The target is a ClpX-type ZB domain-containing protein from unclassified Candidatus Rokubacteria.

Target sequence (residues cited without a prefix): MGDADNRRPQLDVGIEALIEEMVPEALCDACLAFAFEVALDDVHAAVPRVLQASLRFTRKSSECFRCARTLELLTMR

Starting antibody Fv (heavy chain H: and light chain L:, each numbered sequentially): VH: QVQLVQSGAEVKKPGASVKVSCKAFGYNFTSRAIHWVRQAPGQGLEWVGWISIRYDYTNYAQKFQGRVTMTRDTSISTAYMELSRLRSDDTAVYYCARTRPGSPPFSIWGQGTMVTVSS VL: DIQMTQSPSSVSASVGDRVTIACRASESIFKRLNWYQQRPGKAPQLLIYAASKLQSGVPSRFSGSGSGTDFTLTINSLQPEDFATYYCQQFAYVRKTFGGGTKLEIK

The two are predicted to dock like this:
Amino acid sequence: MGDADNRRPQLDVGIEALIEEMVPEALCDACLAFAFEVALDDVHAAVPRVLQASLRFTRKSSECFRCARTLELLTMR
Amino acid sequence: QVQLVQSGAEVKKPGASVKVSCKAFGYNFTSRAIHWVRQAPGQGLEWVGWISIRYDYTNYAQKFQGRVTMTRDTSISTAYMELSRLRSDDTAVYYCARTRPGSPPFSIWGQGTMVTVSS
Amino acid sequence: DIQMTQSPSSVSASVGDRVTIACRASESIFKRLNWYQQRPGKAPQLLIYAASKLQSGVPSRFSGSGSGTDFTLTINSLQPEDFATYYCQQFAYVRKTFGGGTKLEIK
Repeated sequence: MGDADNRRPQLDVGIEALIEEMVPEALCDACLAFAFEVALDDVHAAVPRVLQASLRFTRKSSECFRCARTLELLTMR
Repeated sequence: QVQLVQSGAEVKKPGASVKVSCKAFGYNFTSRAIHWVRQAPGQGLEWVGWISIRYDYTNYAQKFQGRVTMTRDTSISTAYMELSRLRSDDTAVYYCARTRPGSPPFSIWGQGTMVTVSS
Repeated sequence: DIQMTQSPSSVSASVGDRVTIACRASESIFKRLNWYQQRPGKAPQLLIYAASKLQSGVPSRFSGSGSGTDFTLTINSLQPEDFATYYCQQFAYVRKTFGGGTKLEIK
């Protein structure tokens, strides 16, 4: 088995990279889907994988950077 | 202390490629992304794209898709932007920039690299 | 991509004047807008971030306001060193965009 079997989806890596760059701000799942031009279902699948893969990330009630609604957002600890 | 230092001016013919470097000093290079912004003579600022140094993740402005590649070499704290199939309207100053932790706007800029594309 | 529209494209004013520059985003970006000053031959410098917060070292005669889609930069009591081009820029999304710029000329 080569490194390709352990490669993470590009969306997951992109979400981690964006959230790290945006600290302390965050986006809700819908605004993440907008930012990456993907379906909301793709983000709903990706965020649990990000949380499972890294203790650096958590869900926290916070104001979304784009829509200003207060939701449970993917953030960095 | 935090500083971005870019490679020198380049003169290229149409159809060639150019690779501009951006060396970082004074901070942990992997901790912040590098963004690239260009400015044609007498024109406004145009965002080209960014690279996450930690994740090696890139995203480019739509007009540069397929022609730009952003890379980095963490062993020498250097980011690169390569633009291929150059045209005369790619003549511009190319800047690298990064954000600061807790200050998301571009607060640190390189000095700029003039790229001239002419026959 | 988010379109950022600046107006006016240029303005002439005298020392001591108040100048207001507008920036409009094609979609709501809440307060995720920056203002940059660029003097001729120099790299841009951050003036204001998050619509209204002054970057360290920026004179208090600069101020920013707005939320959503409509934003303004105001310079009170214009000084000779304020001759420059001013750019707005959204930082709400993965792909950043700049406004077209406003060139401020001192009479």

Nothing here is measured experimentally; all structures and binding effects are computational predictions.

Taken alone, the L:Y93R mutant is predicted to bind the target more tightly than the starting design. In CDR-L3, L:Tyr93 only rests against the target's Phe34. Arginine keeps that contact, hydrogen-bonds to the Phe34 backbone, and extends along Ala35 to form a salt bridge with Glu37. Its length and charge probably suit this acidic site. The mutant becomes the running best.

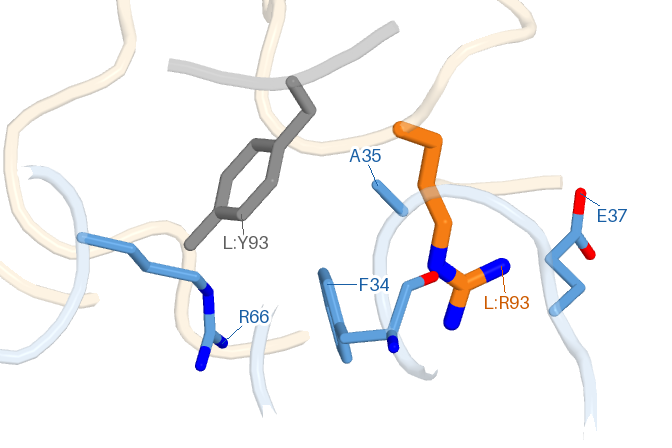
L:Y93R, with the old side chain in gray, the new one in orange, and target residues Phe34, Ala35, Glu37 and Arg66 in blue. These views use one predicted model apiece and draw its polar contacts as dashes; a bond that most other predictions lack is treated as absent in the text.

Against the running best, H:S52A with H:G102S is predicted to leave binding essentially unchanged. Either small side chain at H:52 in CDR-H2 only grazes Ala17. In CDR-H3, serine gives up the glycine's backbone hydrogen bond with Val23 for faint contact with Val23, Pro24 and Glu25. Neither mutation is kept.

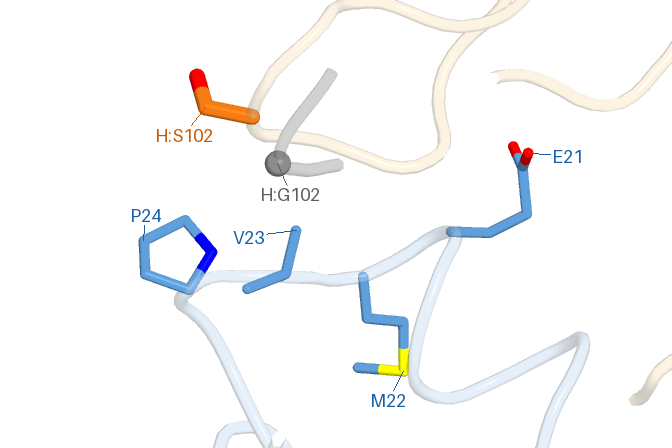
H:G102S with target residues Glu21, Met22, Val23 and Pro24.

If L:R93Y and L:V94I are introduced, the computed verdict for binding is impairment. Tyrosine loses the hydrogen bond to Phe34 and the salt bridge to Glu37. L:Ile94 still lies against Ala35 and Phe36 but lacks the valine's backbone hydrogen bond with Ala35. L:Arg95 now pairs with Glu37, apparently without compensating, and the mutant is dropped.

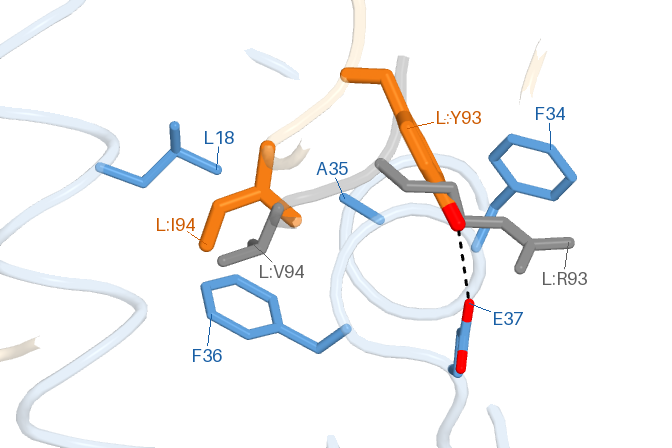
L:R93Y and L:V94I with target residues Leu18, Phe34, Ala35, Phe36 and Glu37.

After H:R32Q and H:Y57R, modelled binding deteriorates sharply. In the running best, H:Arg32 in CDR-H1 hydrogen-bonds to the Glu21 backbone, and H:Tyr57 in CDR-H2 covers the helical residues Val13, Gly14 and Ala17. That nonpolar patch may tolerate a charge poorly, but the mutant cannot be placed reliably on the target, so the cause is uncertain. Both mutations are discarded.

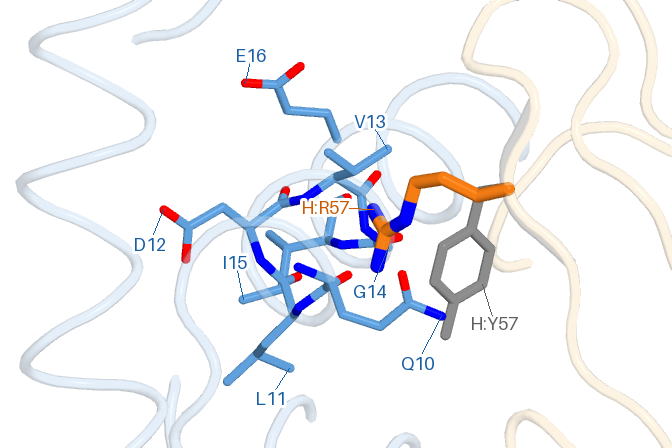
H:Y57R, laid onto the earlier design's pose, with target residues Gln10 to Glu16.

With H:A33R and L:R32Q, predicted binding goes down. H:Arg33 forms a salt bridge with Glu21 but loses the alanine's backbone hydrogen bond to it, and neighboring H:Arg32 also lets go of Glu21. In CDR-L1, L:Gln32 preserves the packing against Phe65 and Arg66. Crowding near Glu21 is a plausible cause, although the two mutations are not separated. The running best stands.

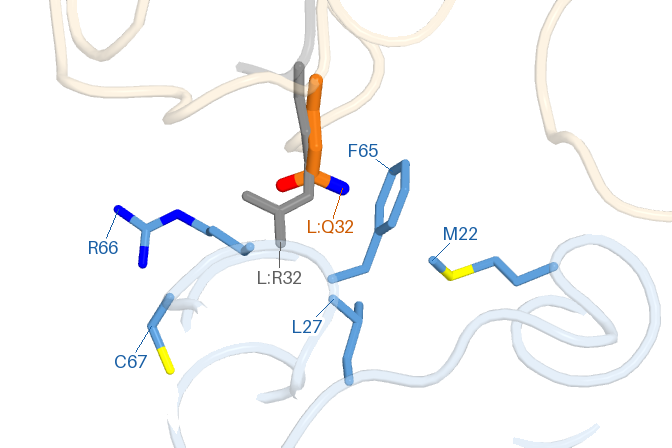
L:R32Q with target residues Met22, Leu27, Phe65, Arg66 and Cys67.

The mutant combining H:Y55N and H:R100N is computed to be affinity-preserving. In CDR-H2, H:Tyr55 lies across Val13, Glu16, Ala17 and Glu20 and hydrogen-bonds to Arg56. Asparagine reaches only Val13 but adds a hydrogen bond to its backbone, which may offset the smaller footprint. In CDR-H3, H:Arg100 has no lasting contact to lose, and asparagine merely brushes Glu21. Neither mutation is retained.

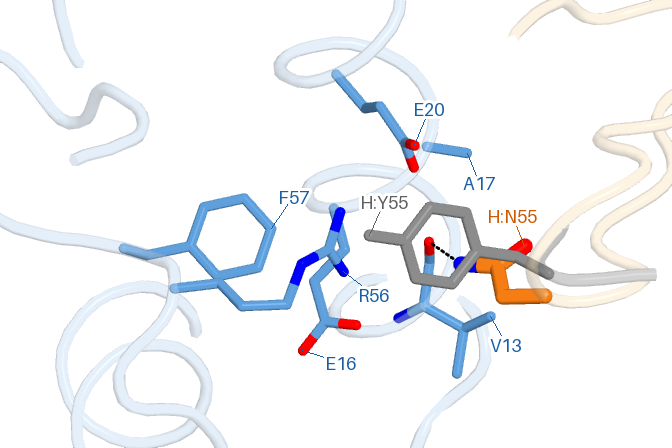
H:Y55N with target residues Val13, Glu16, Ala17, Glu20 and Arg56.

Taken together, H:R32G, L:F30Q and L:A92I give a mutant expected to bind about as tightly as the running best. Glycine removes the hydrogen bond to the Glu21 backbone, glutamine maintains contact with Arg66, and isoleucine reaches beyond Phe34 to Leu27 and Arg66. Elsewhere, L:Arg32 gains a salt bridge with Glu25 while L:Phe91 leaves Phe65. Gains and losses may cancel, and nothing is carried forward.

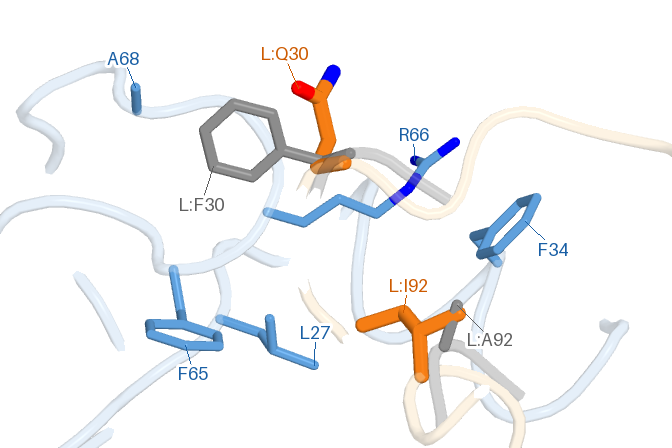
L:A92I and L:F30Q with target residues Leu27, Phe34, Phe65, Arg66 and Ala68.

Against the running best, L:R95Y is predicted to leave the antibody a poorer binder. Both arginine and tyrosine at this CDR-L3 position make only marginal contact with Glu37, so the contacts do not explain the decline. Removing a positive charge near the glutamate may weaken a longer-range attraction. L:Arg95 stays.

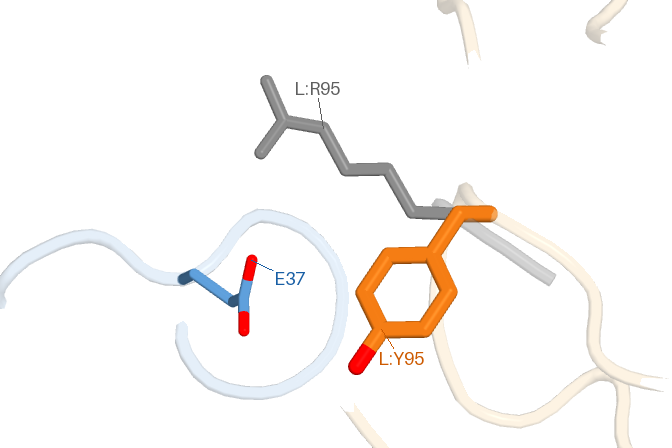
L:R95Y with target residue Glu37.

If H:R32H, H:W50I and L:R93H are introduced, the modelled verdict is severe impairment. H:His32 loses the hydrogen bond to the Glu21 backbone, and in CDR-H2 H:Ile50 exchanges the tryptophan's packing against Ala17 for a light touch on Glu21. L:His93 hydrogen-bonds to Glu37 and the Ala35 backbone but supplies no salt bridge. H:Ala33 also disengages from Glu21, although H:His35 gains a hydrogen bond to it. With both chains disturbed, no single mutation can be blamed, and all are dropped.

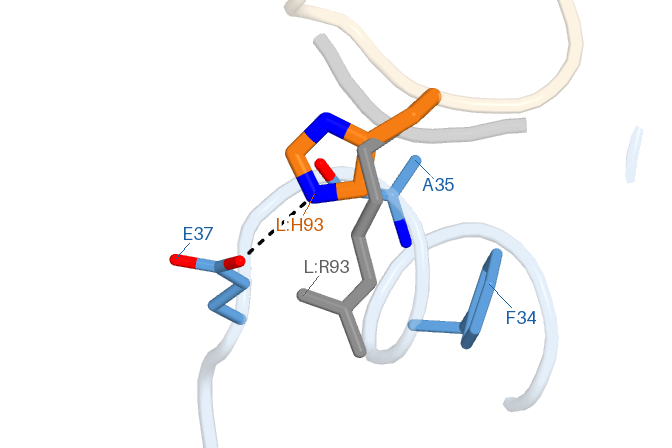
L:R93H with target residues Phe34, Ala35 and Glu37.

After H:P101R and L:F91D, predicted binding improves. Neither proline nor arginine at H:101 in CDR-H3 touches the target consistently, and aspartate at L:91 in CDR-L3 gives up the phenylalanine's contact with Phe65. The contacts therefore do not account for the gain, which could reflect altered loop conformations and cannot be assigned to either mutation. Both join L:Y93R in the running best.

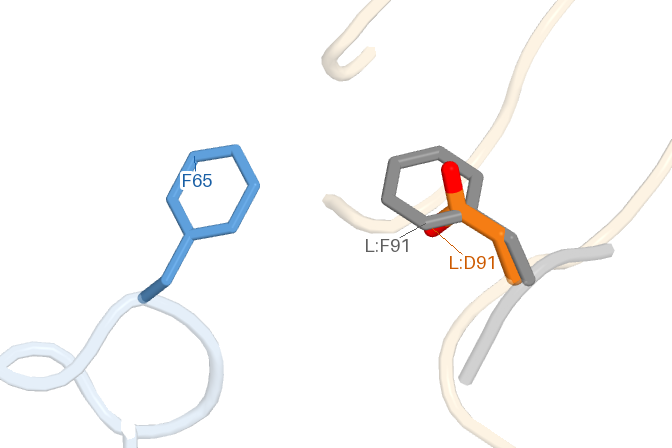
L:F91D with target residue Phe65.

With L:R93Y alone, computed binding goes down. Tyrosine lies against Phe34 and Glu37 but forms neither the arginine's hydrogen bond to the Phe34 backbone nor its salt bridge, and framework residue L:Ile2 loses contact with Phe34. Packing by itself appears unable to replace these polar interactions. Arginine is kept.

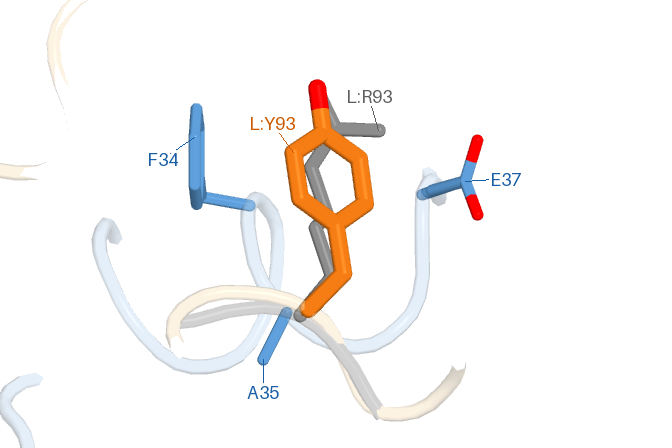
L:R93Y with target residues Phe34, Ala35 and Glu37.

The mutant carrying H:R54Y and L:A50L is predicted to be strongly affinity-lowering. In CDR-H2, H:Arg54 forms a salt bridge with Glu20 despite lying near the like-charged Arg56, whereas tyrosine hardly reaches either residue. In CDR-L2, leucine makes fuller contact with Phe65 than alanine does. The lost salt bridge is the likelier cause, although a cost from the larger leucine is not excluded. The pair is rejected.

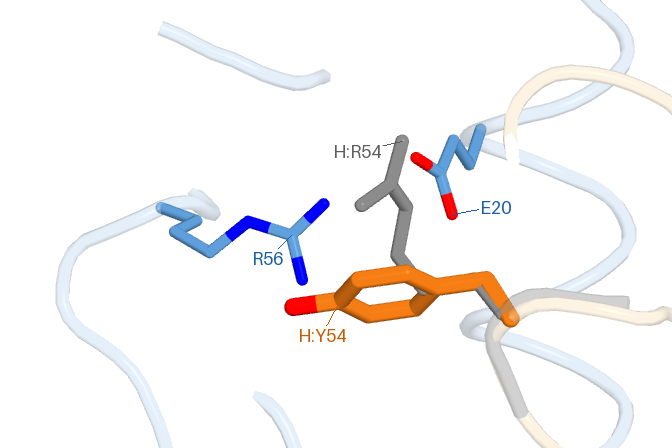
H:R54Y with target residues Glu20 and Arg56.

Taken together, H:R54Q, H:Y57L and H:T99N are expected to make binding much weaker than in the running best. Glutamine loses the salt bridge to Glu20, and leucine touches Gln10 and Val13 but uncovers Gly14 and Ala17. In CDR-H3, asparagine preserves the threonine's hydrogen bond to Glu21, though H:Arg32 releases that residue. New hydrogen bonds from H:Tyr55 to Glu16 and Glu20 seem insufficient to compensate. The result again fits a need for positive charge at H:54 without isolating it, and the mutant is set aside.

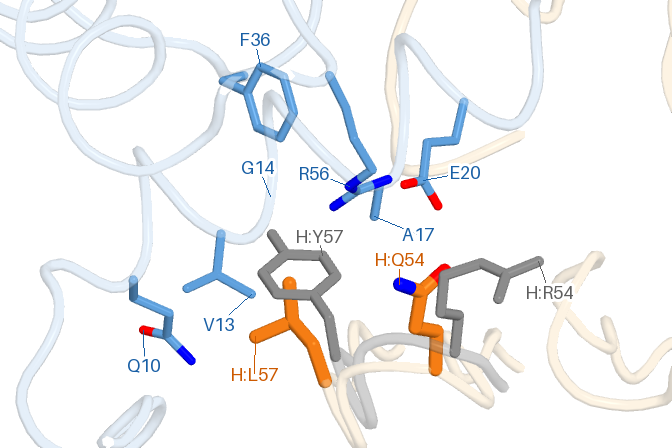
H:Y57L and H:R54Q with target residues Gln10, Val13, Gly14, Ala17, Glu20 and Arg56.

Against the running best, L:R93G is predicted to give a poorer binder. Without a side chain, the position loses its hold on Phe34 and Glu37 and only skims Ala35. Across the interface, H:Arg32 also loses its hydrogen bond and salt bridge with Glu21. The benefit of arginine thus seems to come from its own interactions, beyond simply removing the tyrosine ring. Glycine is not adopted.

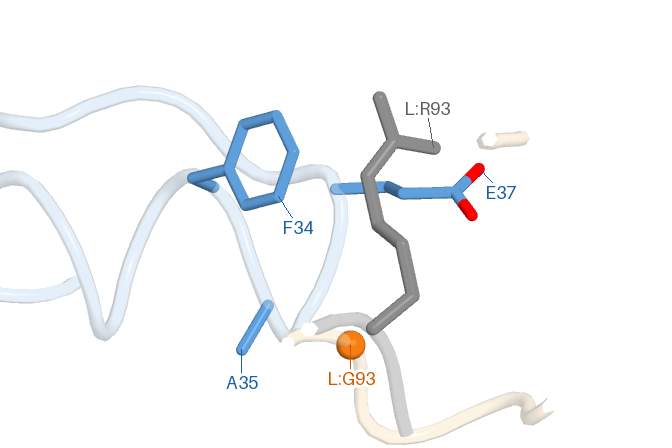
L:R93G with target residues Phe34, Ala35 and Glu37.

If H:Y55M and L:R93I are introduced, the computed verdict is a large impairment. Methionine still covers Val13, Glu16 and Ala17 but loses Glu20 and the hydrogen bond to Arg56. Isoleucine rests on Phe34 and Ala35 and offers no charge to Glu37. The single mutants at L:93 suggest that this position accounts for at least part of the loss. The running best is unchanged.

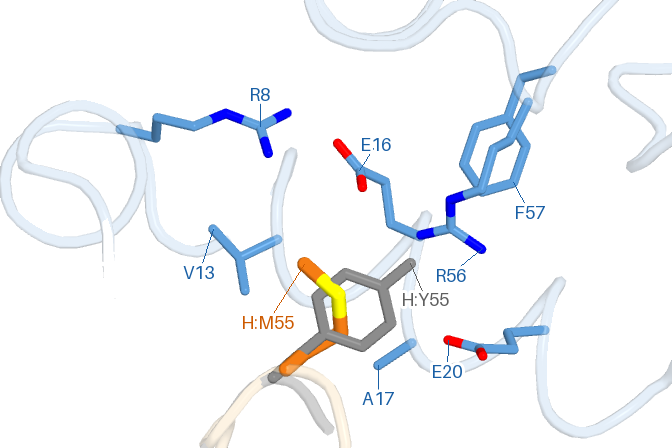
H:Y55M with target residues Val13, Glu16, Ala17, Glu20 and Arg56.

After L:R93F, modelled binding deteriorates greatly. The ring contacts Phe34, Ala35 and Arg66 but cannot provide the arginine's hydrogen bond or salt bridge. L:Ile2 loses Phe34 and L:Phe30 loses Arg66, which suggests that the ring also unsettles its neighbors. L:Arg95 takes up the salt bridge with Glu37, again apparently to little effect. The mutation is discarded.

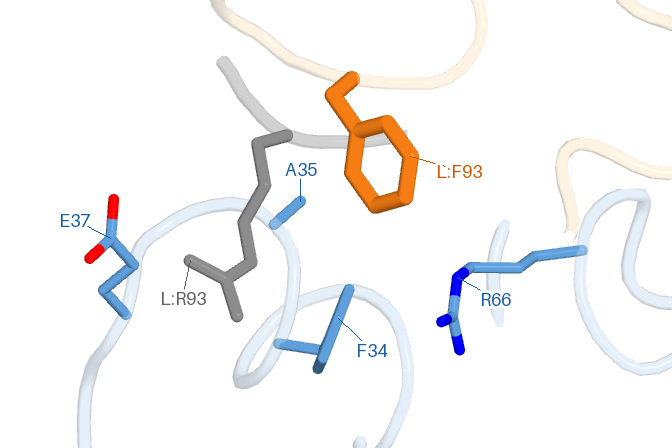
L:R93F with target residues Phe34, Ala35, Glu37 and Arg66.

With H:Y55R and L:F30Y, predicted binding stays put. H:Arg55 forms salt bridges with Glu16 and Glu20, but it gives up the tyrosine's contacts with Val13 and Arg56 and approaches the like-charged Arg8. H:Arg54 meanwhile loses its own bridge to Glu20, so the new charge may largely displace an existing interaction. In CDR-L1, tyrosine keeps Arg66 and Cys67 but not Ala68. Neither mutation is carried forward.

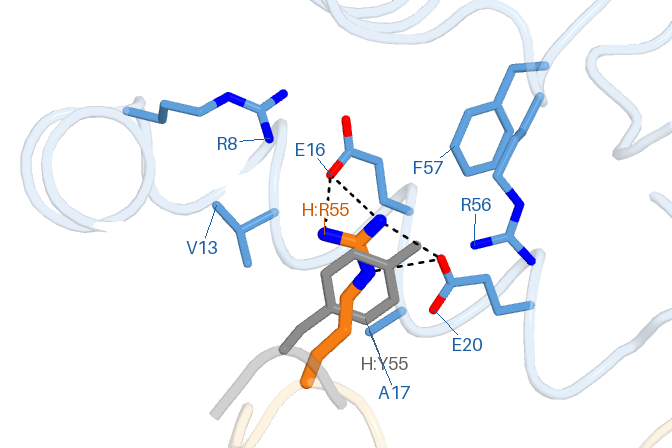
H:Y55R with target residues Arg8, Val13, Glu16, Ala17, Glu20 and Arg56.

The mutant combining H:A33G, H:S52M and H:P104Q is computed to be affinity-enhancing. H:Gly33 keeps the backbone hydrogen bond to Glu21 while shedding the alanine's packing. H:Met52 lies along Ala17, Glu20 and Glu21, where serine scarcely reaches the helix, and H:Gln104 in CDR-H3 adds a contact with Met22 that proline lacks. Glu21 exchanges its polar partners H:Arg32 and H:Thr99 for H:His35 and H:Trp50, and the tryptophan also meets Leu18. A closer fit to the helix is a plausible explanation, though the individual contributions are unresolved. All three mutations are kept.

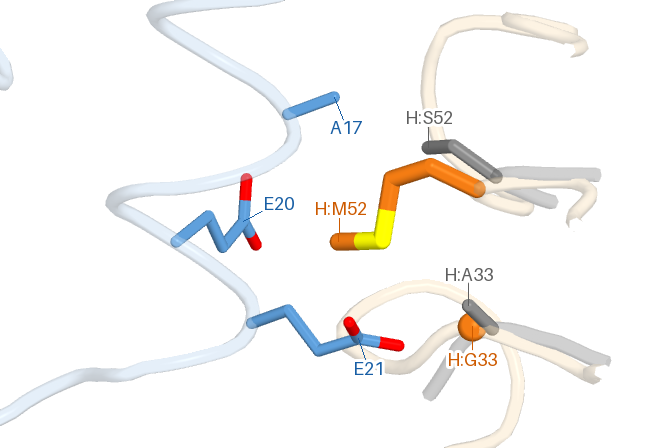
H:S52M and H:A33G with target residues Ala17, Glu20 and Glu21.

This last mutant is the best overall. It carries H:A33G, H:S52M, H:P101R, H:P104Q, L:F91D and L:Y93R, has a confidently modelled interface, and is predicted to bind far better than the starting design.

Final sequence: VH: QVQLVQSGAEVKKPGASVKVSCKAFGYNFTSRGIHWVRQAPGQGLEWVGWIMIRYDYTNYAQKFQGRVTMTRDTSISTAYMELSRLRSDDTAVYYCARTRRGSQPFSIWGQGTMVTVSS VL: DIQMTQSPSSVSASVGDRVTIACRASESIFKRLNWYQQRPGKAPQLLIYAASKLQSGVPSRFSGSGSGTDFTLTINSLQPEDFATYYCQQDARVRKTFGGGTKLEIK

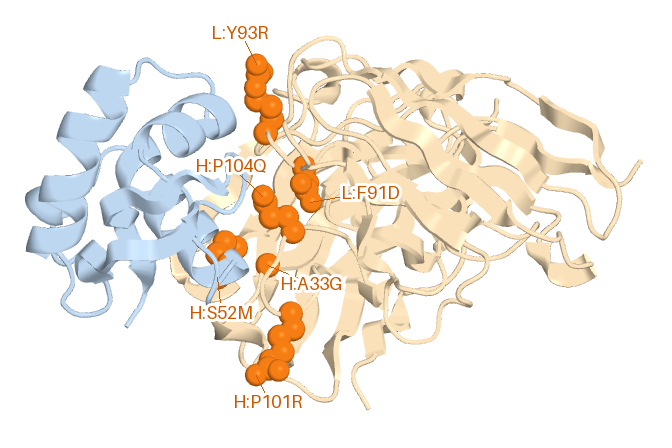
The final complex, with the target in pale blue, the binder in pale orange, and side chains that differ from the start as orange spheres.

The predictions favor a binder that engages two regions of this target. At Phe34 to Glu37, the clearest preference is for arginine at L:93, which combines packing, a hydrogen bond to the Phe34 backbone and a salt bridge with Glu37. Tyrosine, glycine and especially phenylalanine each lower predicted binding there. Beside it, the models favor keeping L:Val94, whose backbone pairs with Ala35, and L:Arg95, despite its slight contact. L:Phe30 and L:Arg32 extend the light-chain surface over the loop from Phe65 to Cys67.

Along the helix from Gln10 to Met22, the favored arrangement has a positive charge at H:54 for Glu20, aromatic rings at H:50 and H:57 over the nonpolar face, and hydrogen-bond donors around Glu21. Glycine at H:33, methionine at H:52 and glutamine at H:104 are favored as a set, as are H:Arg101 and L:Asp91, while H:55 and L:30 appear more tolerant. All of these assignments rest on combined mutations and are less certain than those at L:93 and L:95. The predictions argue against trading the arginines that face Glu20 and Glu37 for neutral residues and against placing a bulky residue at H:33, and they give no sign that an extra salt bridge helps when it displaces existing bonds.